A cysteine, the only one in its chain, sits on a strand of the site studied here on the small subunit of nitrite reductase (NAD(P)H) from Micrococcales.

Target sequence: MSATWIPVCTMADLEVERGRAALIEGEQLALFLLSDGSVRAVSNLDPYSGAHVLSRGIVGSRTLVDGTEAPTISSPLHKQAWDLRTGVVLETQGKDDRSIPVFPVGVDGDRILIRWKETS

Starting minibinder: QLDLKKLKPEDIDFEVLGFENEERPYAKGHLWVKVNGEYQDEPYDIEVSIKIKRIGKALILFDYKIVKLLN

Every effect described rests on how a computational model rates the interface, so structures and outcomes alike are predicted, not measured. Each candidate is made from, and compared with, the best design so far, called the parent.

What follows from swapping binder isoleucine 55 to phenylalanine and leucine 61 to valine? Ile55, on the third strand, lies against target Pro7, Val8 and Cys9. Leu61, on the fourth, touches target Ala21 and shares a backbone hydrogen bond with it.

Prediction: Computed affinity holds steady, and the parent stays. Phe55 additionally reaches target Thr10 and Arg111, while Val61 keeps the contacts with Ala21. Backbone pairing probably has little need of the longer leucine.

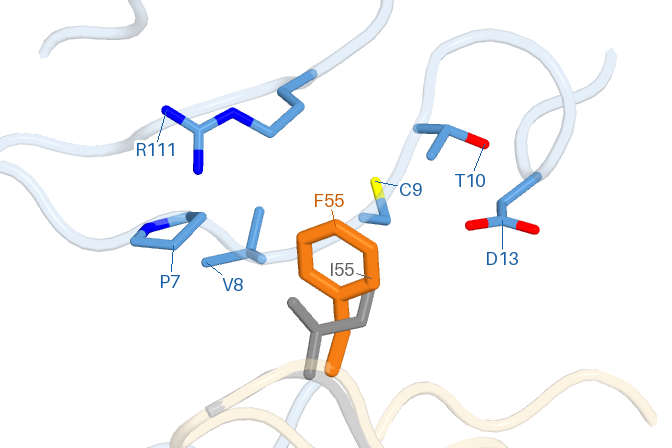
Isoleucine 55 to phenylalanine beside target Pro7, Val8, Cys9, Thr10 and Arg111, with the old side chain gray, the new one orange and target residues blue. These views use one predicted model apiece and draw its polar contacts as dashes; the discussion ignores those that don't recur across predictions.

How does isoleucine 55 to serine fare? It puts a small polar side chain where the binder's isoleucine covers target Pro7, Val8 and Cys9.

Prediction: There is little change in predicted affinity, and the swap is dropped. Ser55 touches target Val8 and hydrogen bonds to the backbone of Val8 and Cys9, while binder Phe19 gains target Ala21. These contacts may offset the lost nonpolar surface.

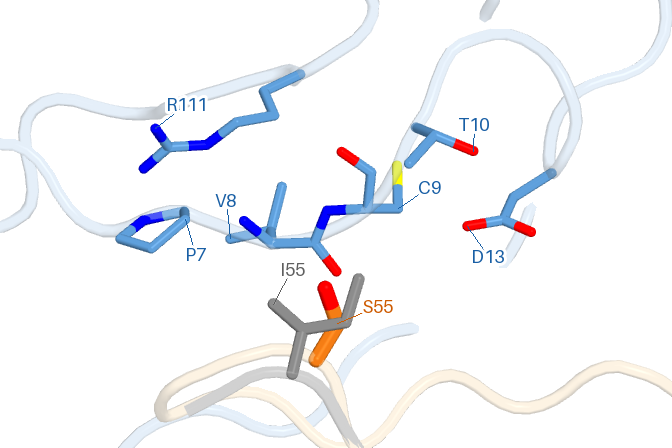
Isoleucine 55 to serine beside target Pro7, Val8 and Cys9.

What does tyrosine 39 to phenylalanine do? This binder loop residue rests on target Leu77, and the swap removes its hydroxyl.

Prediction: The candidate matches the parent in predicted affinity and does not replace it. Phe39 still meets Leu77, suggesting that the ring supplies the contact.

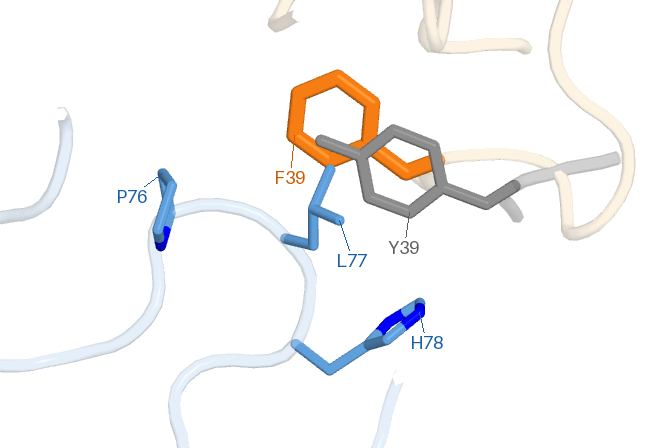
Tyrosine 39 to phenylalanine near target Pro76, Leu77 and His78.

What is the effect of tryptophan 32 to lysine? Trp32, on the binder's second strand, presses against target Ala51 and Leu77.

Prediction: Predicted affinity falls sharply, so the parent stands. The candidate cannot be placed reliably on the target, leaving its contacts unknown. A flexible, charged side chain is probably a poor substitute for a ring against these nonpolar residues.

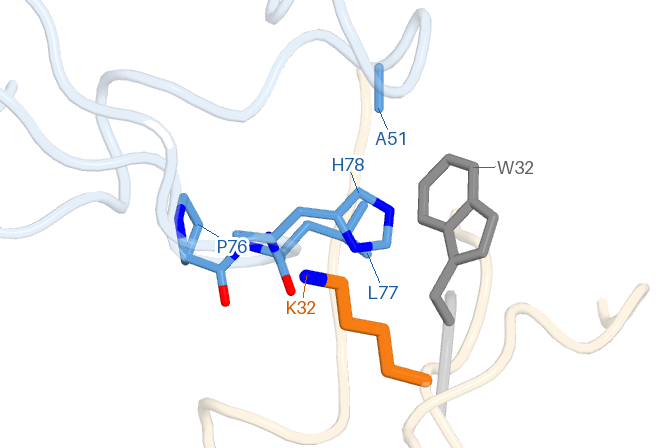
Tryptophan 32 to lysine, laid onto the parent's pose, near target Ala51 and Leu77.

How does the interface respond to leucine 59 to tyrosine? Leu59, on the binder's fourth strand, leans on target Leu23 and pairs with its backbone.

Prediction: Predicted affinity rises, and this candidate becomes the parent. Tyr59 keeps the backbone hydrogen bond but no longer packs against Leu23. Binder Ile60 gains target Arg20, and binder Ile55 loses target Val8. The strand may settle differently, though the contacts do not clearly explain the gain.

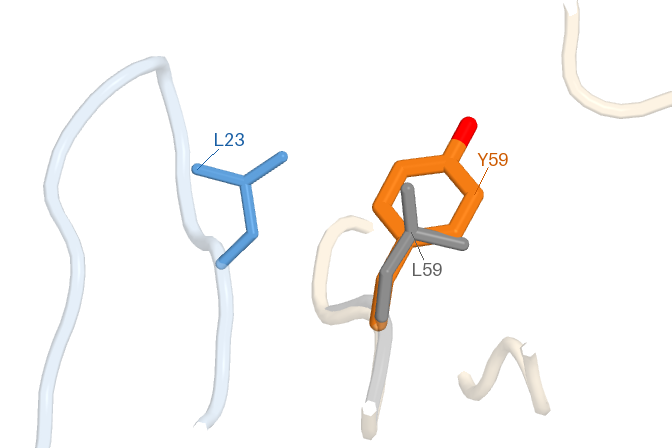
Leucine 59 to tyrosine beside target Leu23.

What comes of isoleucine 55 to threonine? In this parent, Ile55 touches target Pro7 and Cys9. Threonine is similarly branched, but smaller and more polar.

Prediction: The swap leaves predicted affinity about level and is not kept. Thr55 meets target Pro7 and Val8. The backbone of binder Phe14 gains a hydrogen bond to target Arg56, while binder Ile60 loses target Arg20. Position 55 seems to care little about size or polarity.

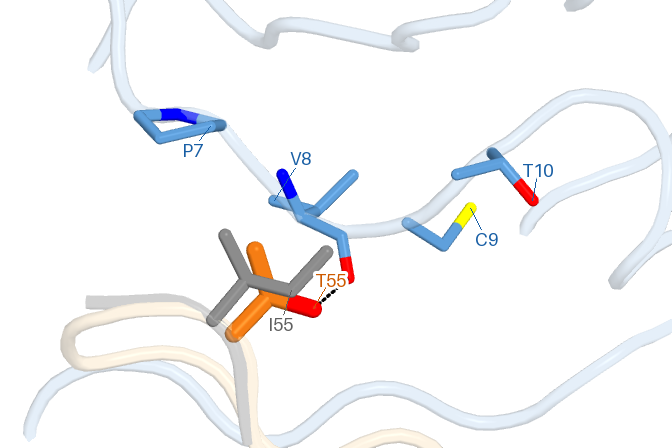
Isoleucine 55 to threonine alongside target Pro7, Val8, Cys9 and Thr10.

What happens when aspartate 13 to lysine reverses a charge on the binder's first strand? Binder Asp13 touches target Arg56 and Pro76 and forms a salt bridge with the arginine.

Prediction: With lysine, predicted affinity falls, and the aspartate stays. Lys13 lies against target Pro76 and Leu77 without contacting Arg56, which binder Tyr64 now touches. Replacing an attraction to arginine with a like charge is the probable cost.

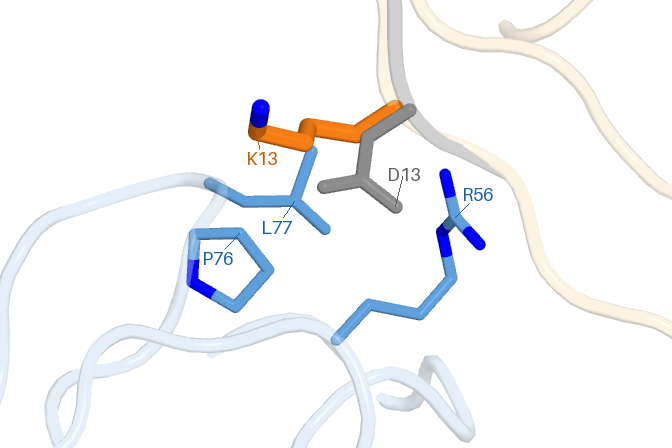
Aspartate 13 to lysine near target Arg56, Pro76 and Leu77.

How does phenylalanine 14 to leucine compare with the parent? Binder Phe14, also on the first strand, rests against Arg56 in a target helix.

Prediction: The two are close in predicted affinity, so the parent remains. Leu14 only grazes target Val53 and Arg56, while binder Tyr64 picks up contact with Arg56. The ring at position 14 apparently contributes little that cannot be replaced.

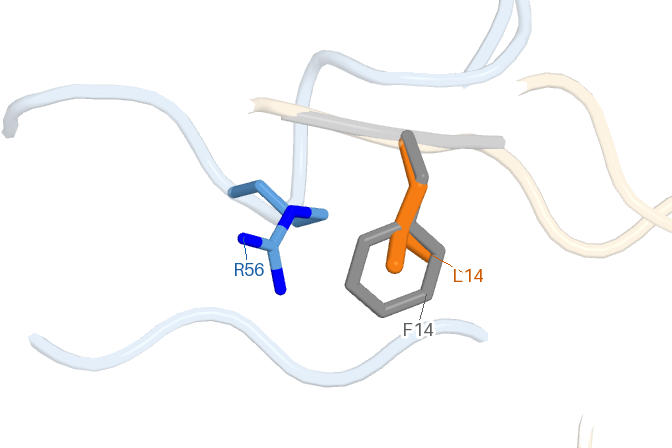
Phenylalanine 14 to leucine beside target Arg56.

What is the effect of tryptophan 32 to tyrosine? The binder's double ring, lying on target Ala51 and Leu77, gives way to a single ring with a hydroxyl.

Prediction: Tyr32 joins Tyr59 in a new parent, because predicted affinity rises. It touches the same target residues as tryptophan does. Elsewhere, the backbone of binder Phe14 bonds to target Arg56, and binder Ile60 loses target Arg20. Taken with the lysine result, this suggests that the patch suits an aromatic ring and accommodates the smaller one more easily.

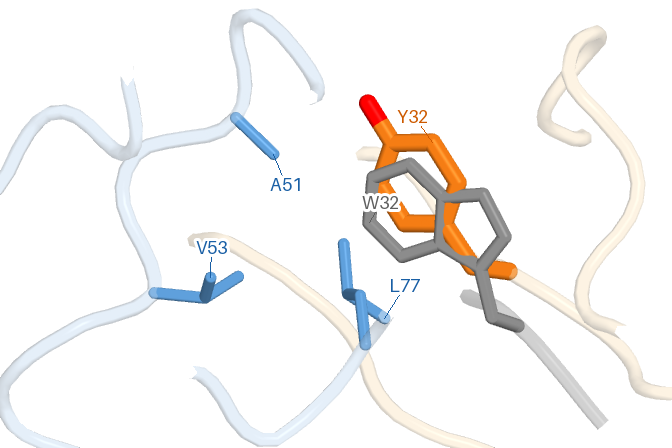
Tryptophan 32 to tyrosine near target Ala51, Val53 and Leu77.

What do aspartate 13 to tryptophan and alanine 58 to valine do together? Binder Asp13 has its salt bridge to target Arg56 and touches Pro76. Ala58, on the binder's fourth strand, sits against target Val8 and Ile24.

Prediction: Predicted affinity hardly moves, and neither swap is carried forward. Trp13 spreads over target Val53, Arg56, Pro76 and Leu77, while Val58 keeps alanine's partners. Broader packing may make up for the lost salt bridge, although this candidate cannot separate the two swaps.

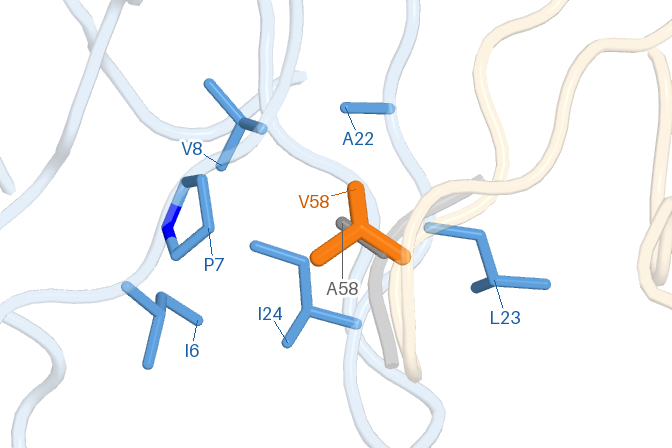
Alanine 58 to valine near target Val8, Leu23 and Ile24.

How does glutamate 15 to isoleucine fare? Glu15, on the binder's first strand, touches target Ala51 and His52 and hydrogen bonds to both the backbone and the side chain of the histidine.

Prediction: Predicted affinity falls steeply, and the swap is discarded. Ile15 still touches His52 but loses the hydrogen bonds and the Ala51 contact. Binder Asp13 also loses target Pro76, binder Phe19 loses target Ala21, and binder Phe14 gives up its backbone bond to target Arg56. Glutamate's polar tip plausibly anchors this whole stretch of the binder.

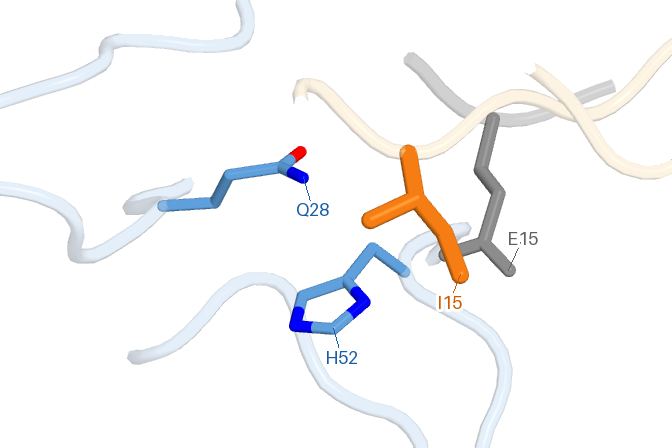
Glutamate 15 to isoleucine near target Gln28 and His52, with the parent laid onto the candidate's pose.

What does isoleucine 55 to phenylalanine do on its own? In the current parent, Ile55 contacts target Pro7 and Cys9.

Prediction: No real shift appears in predicted affinity, and isoleucine stays. Phe55 adds target Val8, Thr10 and Arg111 to those contacts. Touching more residues need not help, perhaps because the ring covers them only loosely.

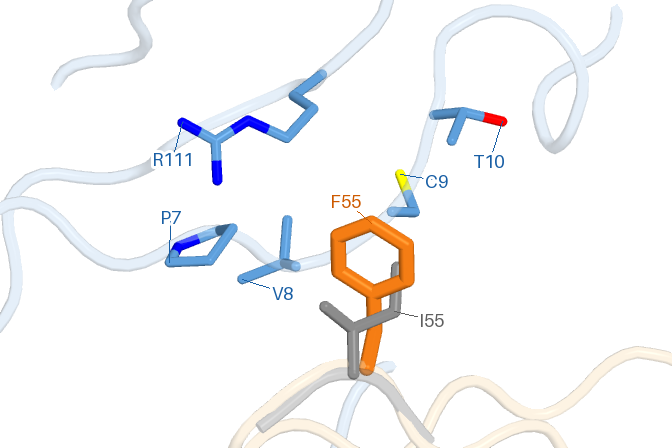
Isoleucine 55 to phenylalanine beside target Pro7, Val8, Cys9, Thr10 and Arg111.

What about alanine 58 to valine alone? The swap enlarges the binder side chain that faces target Val8 and Ile24.

Prediction: Predicted affinity is essentially unchanged, as is the parent. Val58 meets the same residues, so there seems to be room for it but no reward. This also suggests that valine hides no large effect of Trp13 in the paired candidate.

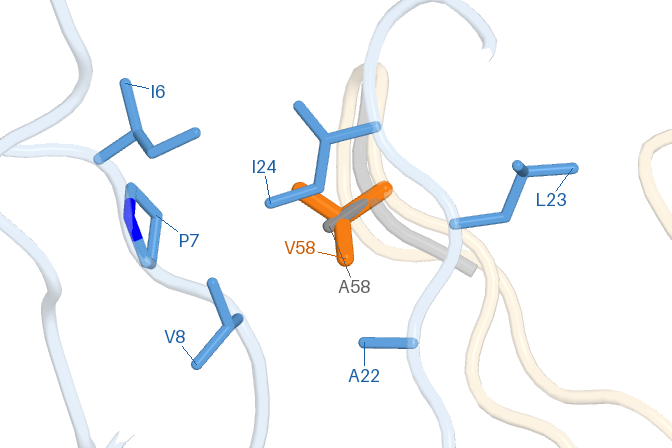
Alanine 58 to valine alongside target Ile6, Val8, Ala22 and Ile24.

How does tyrosine 39 to phenylalanine behave with Tyr32 in place? Both binder tyrosines touch target Leu77.

Prediction: Removing the hydroxyl leaves predicted affinity flat, and Tyr39 is retained. Phe39 keeps the Leu77 contact, which appears indifferent to the change of ring at position 32.

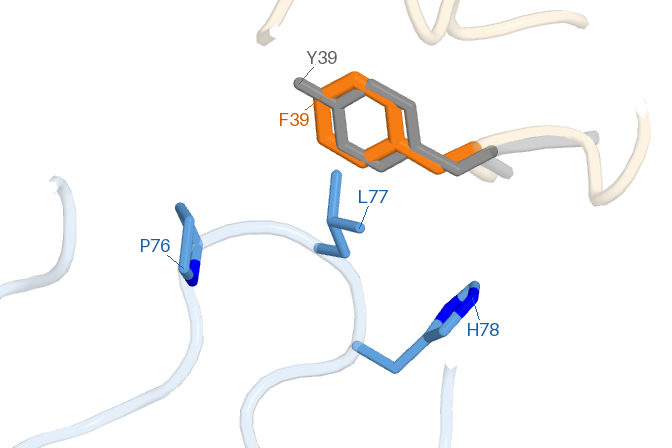
Tyrosine 39 to phenylalanine beside target Pro76, Leu77 and His78.

What results from phenylalanine 14 to valine with glutamate 20 to histidine? Binder Phe14 lies against target Arg56 and bonds to it through its own backbone. Glu20, in a binder loop, touches target Leu23.

Prediction: For this pair, predicted affinity rises, and both swaps enter the parent. Val14 merely brushes target Val53 and Arg56, without the backbone bond, while His20 stays on Leu23. Binder Asp13 gains packing against target Arg56, and binder Leu61 loses its packing against target Ala21. Valine favors strands, and a largely neutral ring may suit leucine better than a carboxylate does, but neither swap can be credited separately.

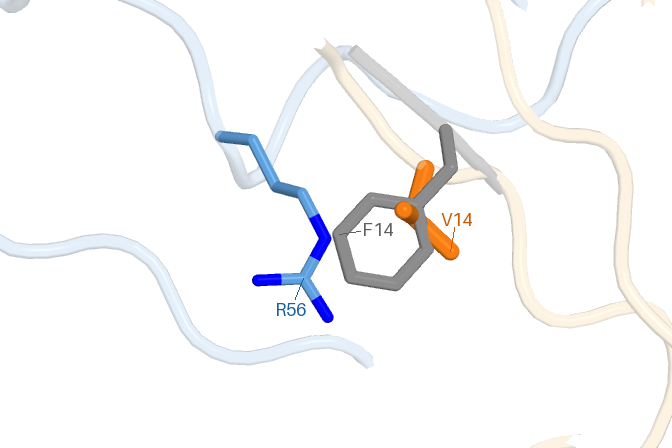
Phenylalanine 14 to valine beside target Arg56.

What does tyrosine 39 to phenylalanine do in a parent carrying Val14 and His20? Binder Tyr39 still rests on target Leu77.

Prediction: Once again predicted affinity stays about the same, and the swap is left out. Phe39 preserves the contact, so the hydroxyl looks dispensable in every background tried.

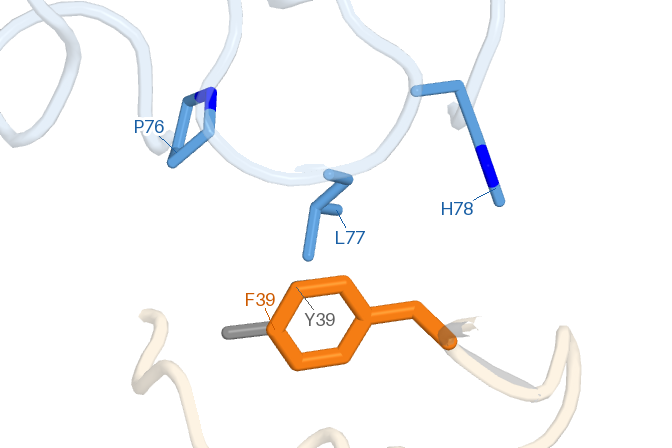
Tyrosine 39 to phenylalanine with target Pro76, Leu77 and His78.

The best design of the series combines phenylalanine 14 to valine, glutamate 20 to histidine, tryptophan 32 to tyrosine and leucine 59 to tyrosine. Its predicted affinity is far above that of the start, and its interface is modelled with confidence.

Final minibinder: QLDLKKLKPEDIDVEVLGFHNEERPYAKGHLYVKVNGEYQDEPYDIEVSIKIKRIGKAYILFDYKIVKLLN

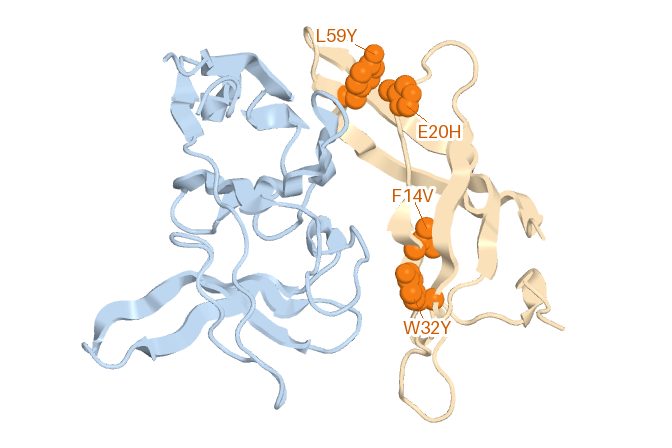
The whole final complex, with the target pale blue, the binder pale orange and the side chains that differ from the start as orange spheres.

Against the target's loops, the predictions favor a hydrogen-bonding side chain at binder position 15, where glutamate engages target His52, and an aromatic ring at position 32, preferably tyrosine, over target Ala51 and Leu77. Beside target Arg56, binder position 13 accepts aspartate or, in a paired swap, tryptophan. The final model has that aspartate touching the arginine without a salt bridge, so avoiding positive charge may matter more than the bridge itself.

Against the target's strands, the favored design pairs the backbones of binder Tyr59 and Leu61 with target Leu23 and Ala21, and tyrosine outranks leucine at position 59. Binder Ile60 covers target Val8, Cys9, Arg20 and Ala22, while binder Lys53 and Lys57 form salt bridges with target Asp13 and Glu25, although no candidate tests these binder residues. Val14 and His20 are favored as a pair, and binder positions 39, 55 and 58 tolerate the swaps tried without gaining from them. The predictions argue against lysine at binder position 13 and, most strongly, against trading the ring at 32 for lysine or the glutamate at 15 for a nonpolar side chain such as isoleucine.